The target is an MJ1316 RNA cyclic group end recognition domain-containing protein from Thermocladium, or possibly one domain of it. Its binding site lies mainly on strands that mix hydrophobic and charged side chains, with helices and loops alongside.

Target sequence: MVTIREVLNKLKWTGAAGDFEVTYVSRGAPNDEVTIQASSILELLHDGFVVEMEGSRTYIPYHRVVLIRSKSGEVLLDRRRR

Starting antibody Fv: VH: QVQLQESGPGLVKPSQTLSLTCTVSAYSISDFSEWNWIRQHPGKGLEWIGYIRSSGSTNYNPSLKSRVTISRDTSKNQFSLKLSSVTAADTAVYYCARFRFLGSEASWGQGTTLTVSS VL: DIQMTQSPSSLSASVGDRVTITCRASQNIGDFLAWYQQKPGKVPKPLIYSASNLQSGVPSRFSGSGSGTDFTLTISSLQPEDVATYFCHQSRRLPLTFGAGTKLELK

A model of the two together, with the target as the first chain:
Amino acid sequence: MVTIREVLNKLKWTGAAGDFEVTYVSRGAPNDEVTIQASSILELLHDGFVVEMEGSRTYIPYHRVVLIRSKSGEVLLDRRRR
Amino acid sequence: QVQLQESGPGLVKPSQTLSLTCTVSAYSISDFSEWNWIRQHPGKGLEWIGYIRSSGSTNYNPSLKSRVTISRDTSKNQFSLKLSSVTAADTAVYYCARFRFLGSEASWGQGTTLTVSS
Amino acid sequence: DIQMTQSPSSLSASVGDRVTITCRASQNIGDFLAWYQQKPGKVPKPLIYSASNLQSGVPSRFSGSGSGTDFTLTISSLQPEDVATYFCHQSRRLPLTFGAGTKLELK
């Protein structure tokens, strides 16, 4: 099974991060989810990543990620199922 | 380990544009990171100027935003600072740096002194 | 903007002393705090990342603690080579900001 970290590292290696979006669970957000451009990731760590949104930096654990997909509809990871 | 090296003129006249380049080795500037410019006035603390991200997106310190442009040349693995309309107040040591946030790797160039003098 | 207030602005201590330097953020910055050491004419040297993690190659007498708004850098037993200015740095929110520094001198 491919991990969130492995998928994101591949986007980094291939230079494709600008073509993909990452959705993660965030309590309090609309529908309790936030979607970011993968190119907004600043740092990949062992158990999560750092993202910048509107000038703020936030640590997101990998286990909160539910979807990674391209703008063209290619899905690299989907964990929305229970 | 990523290495950074600043280059540019040591002396610039008032009202001119400062232009500095940071050459990065052992790491691609297209990888996930912020590529920063920081300065330090004589005998004083550090001031963040701005960054360019791997995506090409930039952000600048509001105090300098009207005069700052940061750009990159991915084919040369370089990023650059332009600061317009310089005055004596812009005399400082200028550093390029790759910051880490929660991870262990933080890297700074050795610094280059810019003097603004007529 | 997040202000980083360091205390004290300067101090003198003897070899072997325990030295404590504090940094207070004007807003909660979580663990997005680093400590740097800078000697005259030298580039800032990273000491602590993520508030409490020792940078590789830094002597174990250095430690960092705190989270949120209140942070501390501790030197457990001061050595002569530790004479320097120490800065904290927050990376939680733009613009990135630094403490004004703490100048540490040897008695």

All structures and binding effects here are computed, and none has been checked by experiment. Numbering is sequential along each chain. Antibody residues are marked heavy or light, and the rest belong to the target.

At the start, heavy F32 lies against K12, A17, I41 and L44. Heavy F101 covers L42, E43, V50 and R57, while light CDR3 hydrogen-bonds along G55 to R57.

## Mutant 1: tryptophan in heavy CDR3

Heavy F101→W, heavy L102→I and light S91→A are together predicted to be damaging. The tryptophan keeps L42 and V50 but loses E43 and R57. The isoleucine gives up leucine's contacts with L45, V50 and Y59, and the backbone hydrogen bonds from heavy 101–103 to E43 disappear. Light A91 still bonds to R57, so the trouble probably lies in the reshaped heavy loop.

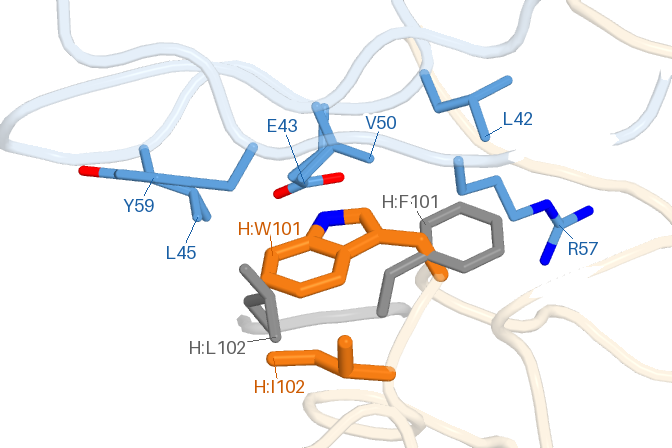
Heavy F101→W and L102→I near L42, E43 and V50, with old side chains gray, new ones orange and target residues blue. Only one of the repeated predictions is pictured each time, with dashes for its possible hydrogen bonds; the text follows the consensus of the predictions, so the two can differ.

## Mutant 2: two heavy phenylalanines

With heavy F32→H and F101→L, predicted binding is weaker. The more polar histidine retains only K12, abandoning the hydrophobic A17, I41 and L44. Leucine preserves the contacts of heavy 101, but neighboring heavy L102 loses Y59 and its bond to E43. Either change could be responsible.

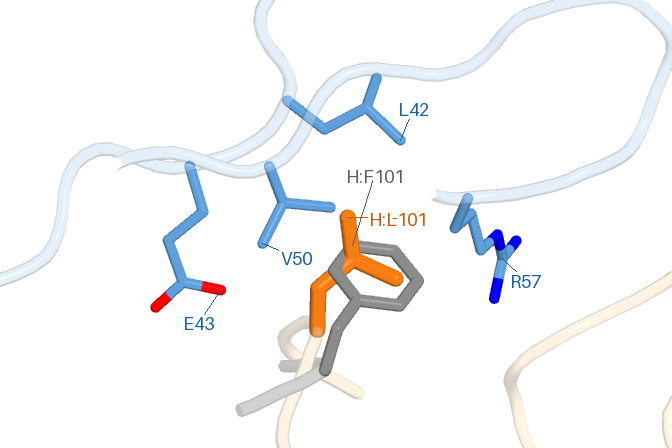
Heavy F101→L among L42, E43, V50 and R57.

## Mutant 3: glutamate in light CDR3

Heavy Y27→L, heavy N59→K and light S91→E lower the predicted affinity. Neither heavy position has much contact before or after, and light E91 keeps the backbone bond to R57. Elsewhere, heavy D31 gains a salt bridge to K12, but heavy CDR3 loosens against E43 and V50, which may matter more.

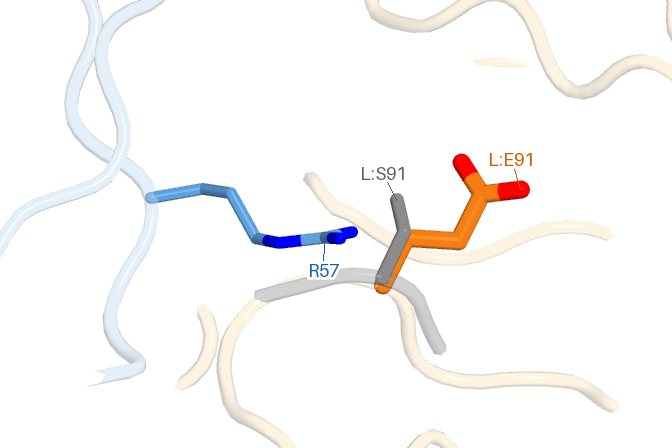
Light S91→E beside R57.

## Mutant 4: two serines

The pair heavy S33→G and light S91→T is predicted to be advantageous and becomes the incumbent. Where serine only grazed L42, glycine forms a backbone-to-backbone hydrogen bond with it, perhaps because having no side chain allows a closer approach. Light T91 maintains the bond to R57, and its share of the gain cannot be separated out.

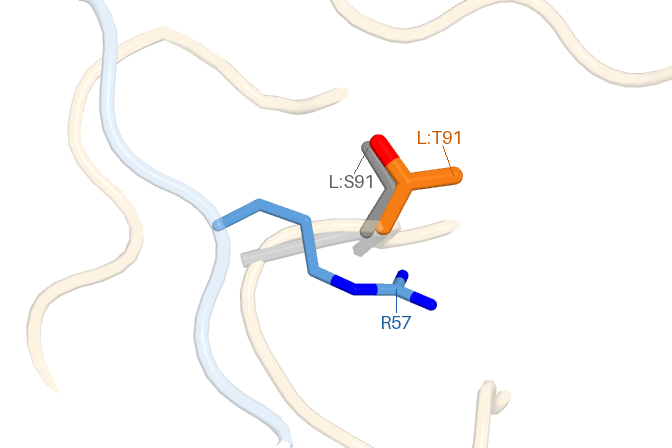
Light S91→T beside R57.

## Mutant 5: longer side chains in heavy CDR3

Heavy L102→M and G103→R are predicted to be deleterious. Both new side chains rest on L45, but both positions lose their backbone bonds to E43, and methionine misses V50 and Y59. Packing on L45 appears to be poor compensation.

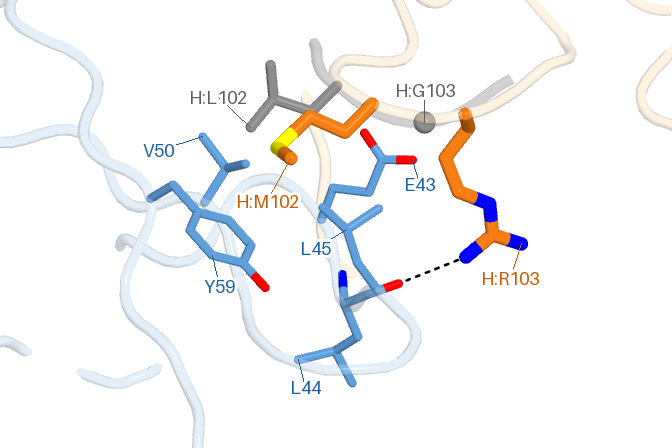
Heavy L102→M and G103→R near E43, L45, V50 and Y59.

## Mutant 6: charges in heavy CDR1

After heavy F32→R, heavy G33→D and light R93→L, predicted binding is far weaker. The complex cannot be modeled reliably, so the new contacts are unknown. Charges plausibly suit the hydrophobic I41, L42 and L44 poorly, and a leucine side chain cannot replace light R93's hydrogen bond to S56.

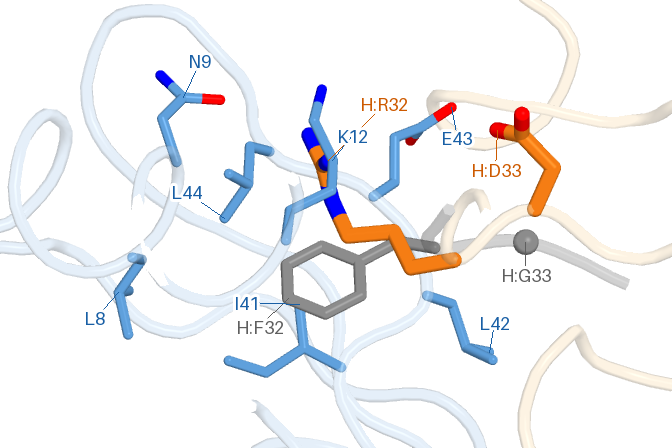
Heavy F32→R and G33→D, laid onto the incumbent's pose near K12, I41, L42 and L44.

## Mutant 7: methionine and serine in heavy CDR1

Combining heavy F32→M, G33→S and A106→N gives much lower predicted affinity. Methionine holds only L42 from the patch that phenylalanine covered, serine loses glycine's backbone bond to L42, and heavy Y51 no longer bonds to E52. Heavy 106 has no lasting contact either way, which points tentatively to the CDR1 pair.

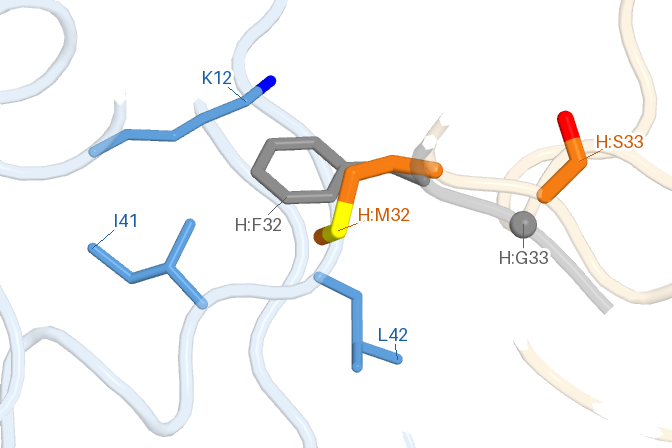
Heavy F32→M and G33→S near K12, I41 and L42, with the incumbent laid onto the new pose.

## Mutant 8: CDR1 of both chains

Heavy G33→N with light F32→I is predicted to be severely damaging. No dependable binding arrangement emerges. Asparagine may crowd the backbone approach to L42, while isoleucine lacks the flat ring that lay against V50, R57 and T58.

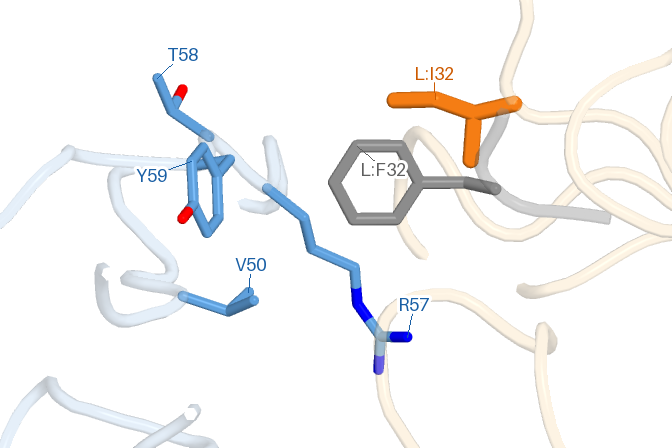
Light F32→I near V50, R57, T58 and Y59.

## Mutant 9: two aromatics and an arginine

Heavy Y51→M, light F32→I and light R93→K make predicted binding much weaker. Again the antibody's placement is uncertain. Methionine has no hydroxyl to offer E52, and the residue bonding to S56 changes too. Light F32→I is shared with the previous mutant, which casts suspicion on it without isolating it.

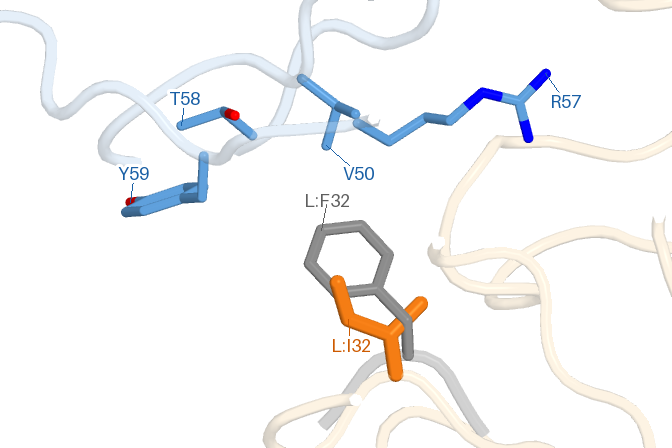
Light F32→I, laid onto the incumbent's pose near V50, R57 and T58.

## Mutant 10: heavy CDR1 and CDR3

Together, heavy E34→L, F101→M and G103→N are predicted to be highly deleterious. The model offers no trustworthy contacts. The mutations remove the charge that paired with R57, replace the ring spanning L42 and V50, and add bulk where glycine bonded to E43. Any of these could be costly.

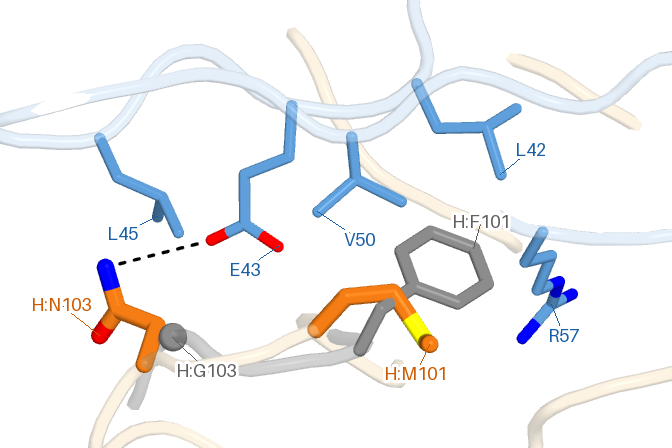
Heavy F101→M and G103→N near L42, E43, V50 and R57.

## Mutant 11: aliphatic side chains in heavy CDR1

With heavy D31→L, heavy F32→M and light R93→K, predicted affinity is higher, and all three carry forward. Heavy 31 trades K12 for W13, a natural partner for leucine, and heavy Y27 also settles against that ring. Methionine covers K12, I41, L42 and L44, giving up only A17, while light K93 loses the bond to S56. The new W13 packing may outweigh these losses.

Heavy M32 reaches more of the target than in mutant 7, possibly because glycine now sits beside it.

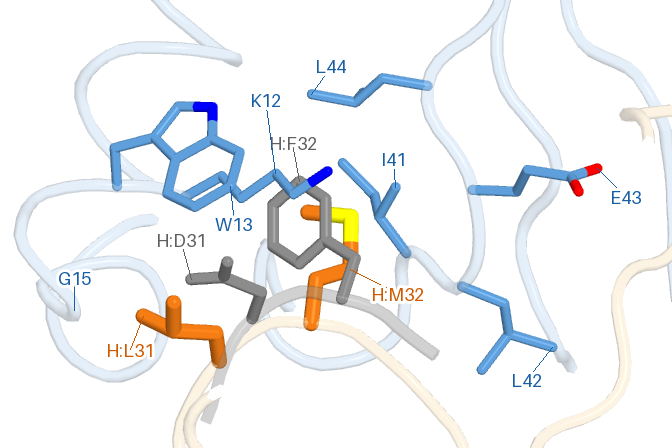
Heavy D31→L and F32→M near K12, W13, I41, L42 and L44.

## Mutant 12: a glutamate and a lysine

Heavy E105→M and light K93→R leave predicted binding far weaker. Arginine recovers the S56 bond, but heavy F101 loses L42 and R57, and heavy E34 also slips off L42. Heavy 105 has no stable contact in either form, so its direct contacts do not explain the shift.

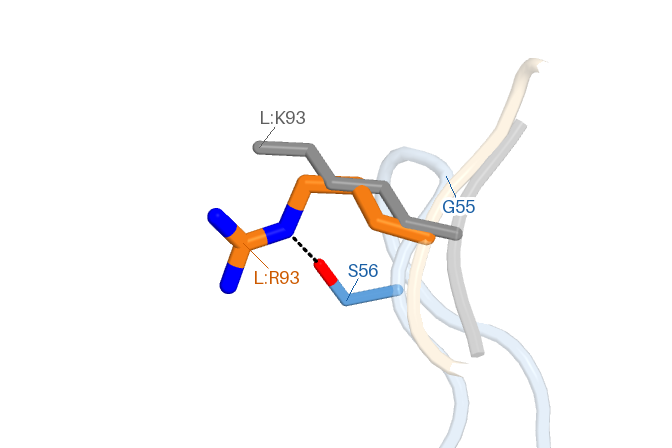
Light K93→R beside G55 and S56.

## Mutant 13: serines in heavy CDR3

Heavy R100→S and L102→S are predicted to be beneficial, giving a new incumbent. Both serines hydrogen-bond to E43. Gone are arginine's salt bridge and heavy G103's backbone bond to that residue, along with leucine's packing on L45, V50 and Y59. Meanwhile, heavy E105 gains a salt bridge to K12, though it also nears the like-charged E43. Small hydroxyl side chains may let the loop fit better around the target's glutamate.

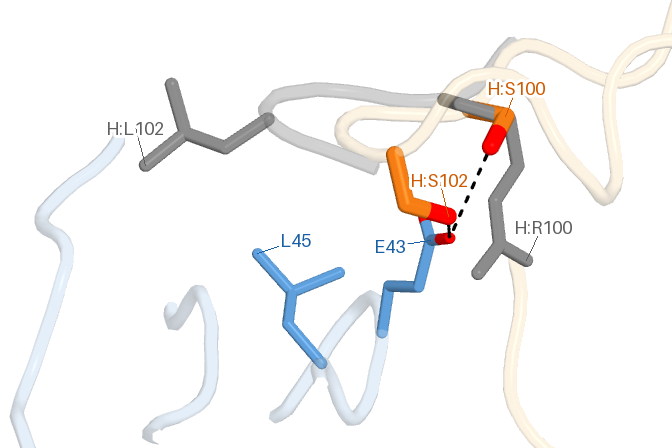
Heavy R100→S and L102→S near E43 and L45, with the previous incumbent laid onto the new pose.

## Mutant 14: revisiting heavy CDR3

For heavy F99→L, S100→R and S102→L, predicted affinity is lower. Arginine and leucine regain their old contacts, but the bridge from heavy E105 to K12 breaks. This supports the serine pair, although heavy 99 also changes and loses its faint contact with E43.

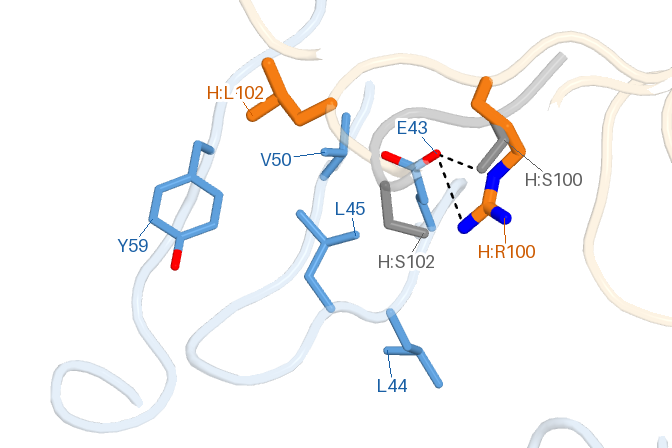
Heavy S100→R and S102→L near E43, L45, V50 and Y59, with the incumbent laid onto the new pose.

## Mutant 15: charges across the heavy loops

Heavy Y27→E, R53→Y and E105→L are predicted to be strongly damaging. With no reliable complex to inspect, the likely causes are what they remove: a ring against K12 and W13, heavy R53's salt bridge to E52, and heavy E105's to K12.

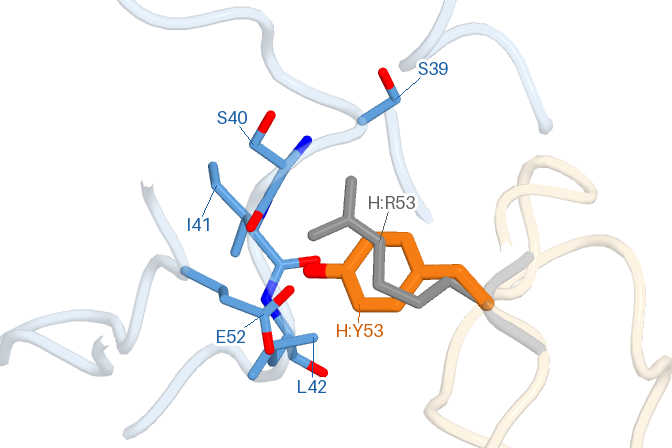
Heavy R53→Y, laid onto the incumbent's pose near L42 and E52.

## What the target wants

The best design is mutant 13, with far stronger predicted binding than the start and a confidently modeled interface. It carries heavy D31→L, F32→M, S33→G, R100→S and L102→S, plus light S91→T and R93→K.

Final sequence: VH: QVQLQESGPGLVKPSQTLSLTCTVSAYSISLMGEWNWIRQHPGKGLEWIGYIRSSGSTNYNPSLKSRVTISRDTSKNQFSLKLSSVTAADTAVYYCARFSFSGSEASWGQGTTLTVSS VL: DIQMTQSPSSLSASVGDRVTITCRASQNIGDFLAWYQQKPGKVPKPLIYSASNLQSGVPSRFSGSGSGTDFTLTISSLQPEDVATYFCHQTRKLPLTFGAGTKLELK

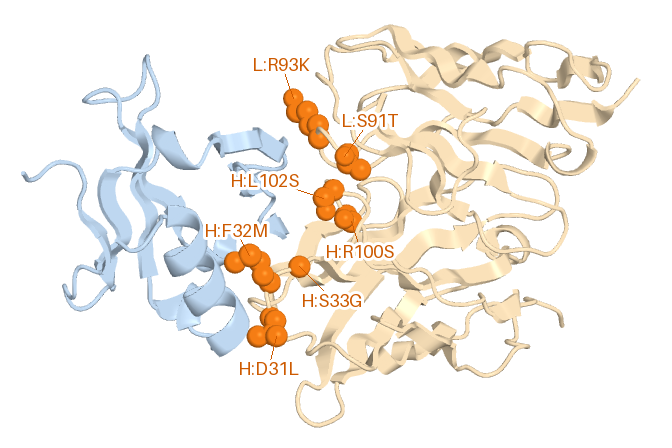
The final complex, with the target pale blue, the antibody pale orange and side chains that differ from the start as orange spheres.

The predictions favor phenylalanine at heavy 101, lying across L42, L45 and V50, flanked by small hydrogen-bond donors for E43 at heavy 100 and 102. They also favor hydrophobic side chains in heavy CDR1, with heavy Y27 and L31 on W13 and heavy M32 on I41 and L44. Glycine is preferred at heavy 33, although its bond to L42 is not among the final contacts.

Around this core, opposite charges pair up: heavy E34 with R57, heavy R53 with E52, and heavy E105 with K12. Heavy Y51 adds a hydrogen bond to E52, light F32 sets its ring against R57 and T58, and light 91, 92 and 94 hold R57 and G55 through backbone bonds.

The predictions disfavor polar or charged residues at heavy 32, side chains at heavy 33 or 103, replacing heavy F101 or light F32, and removing those salt-bridge partners. Every mutant combines mutations, so each single-position preference remains an inference.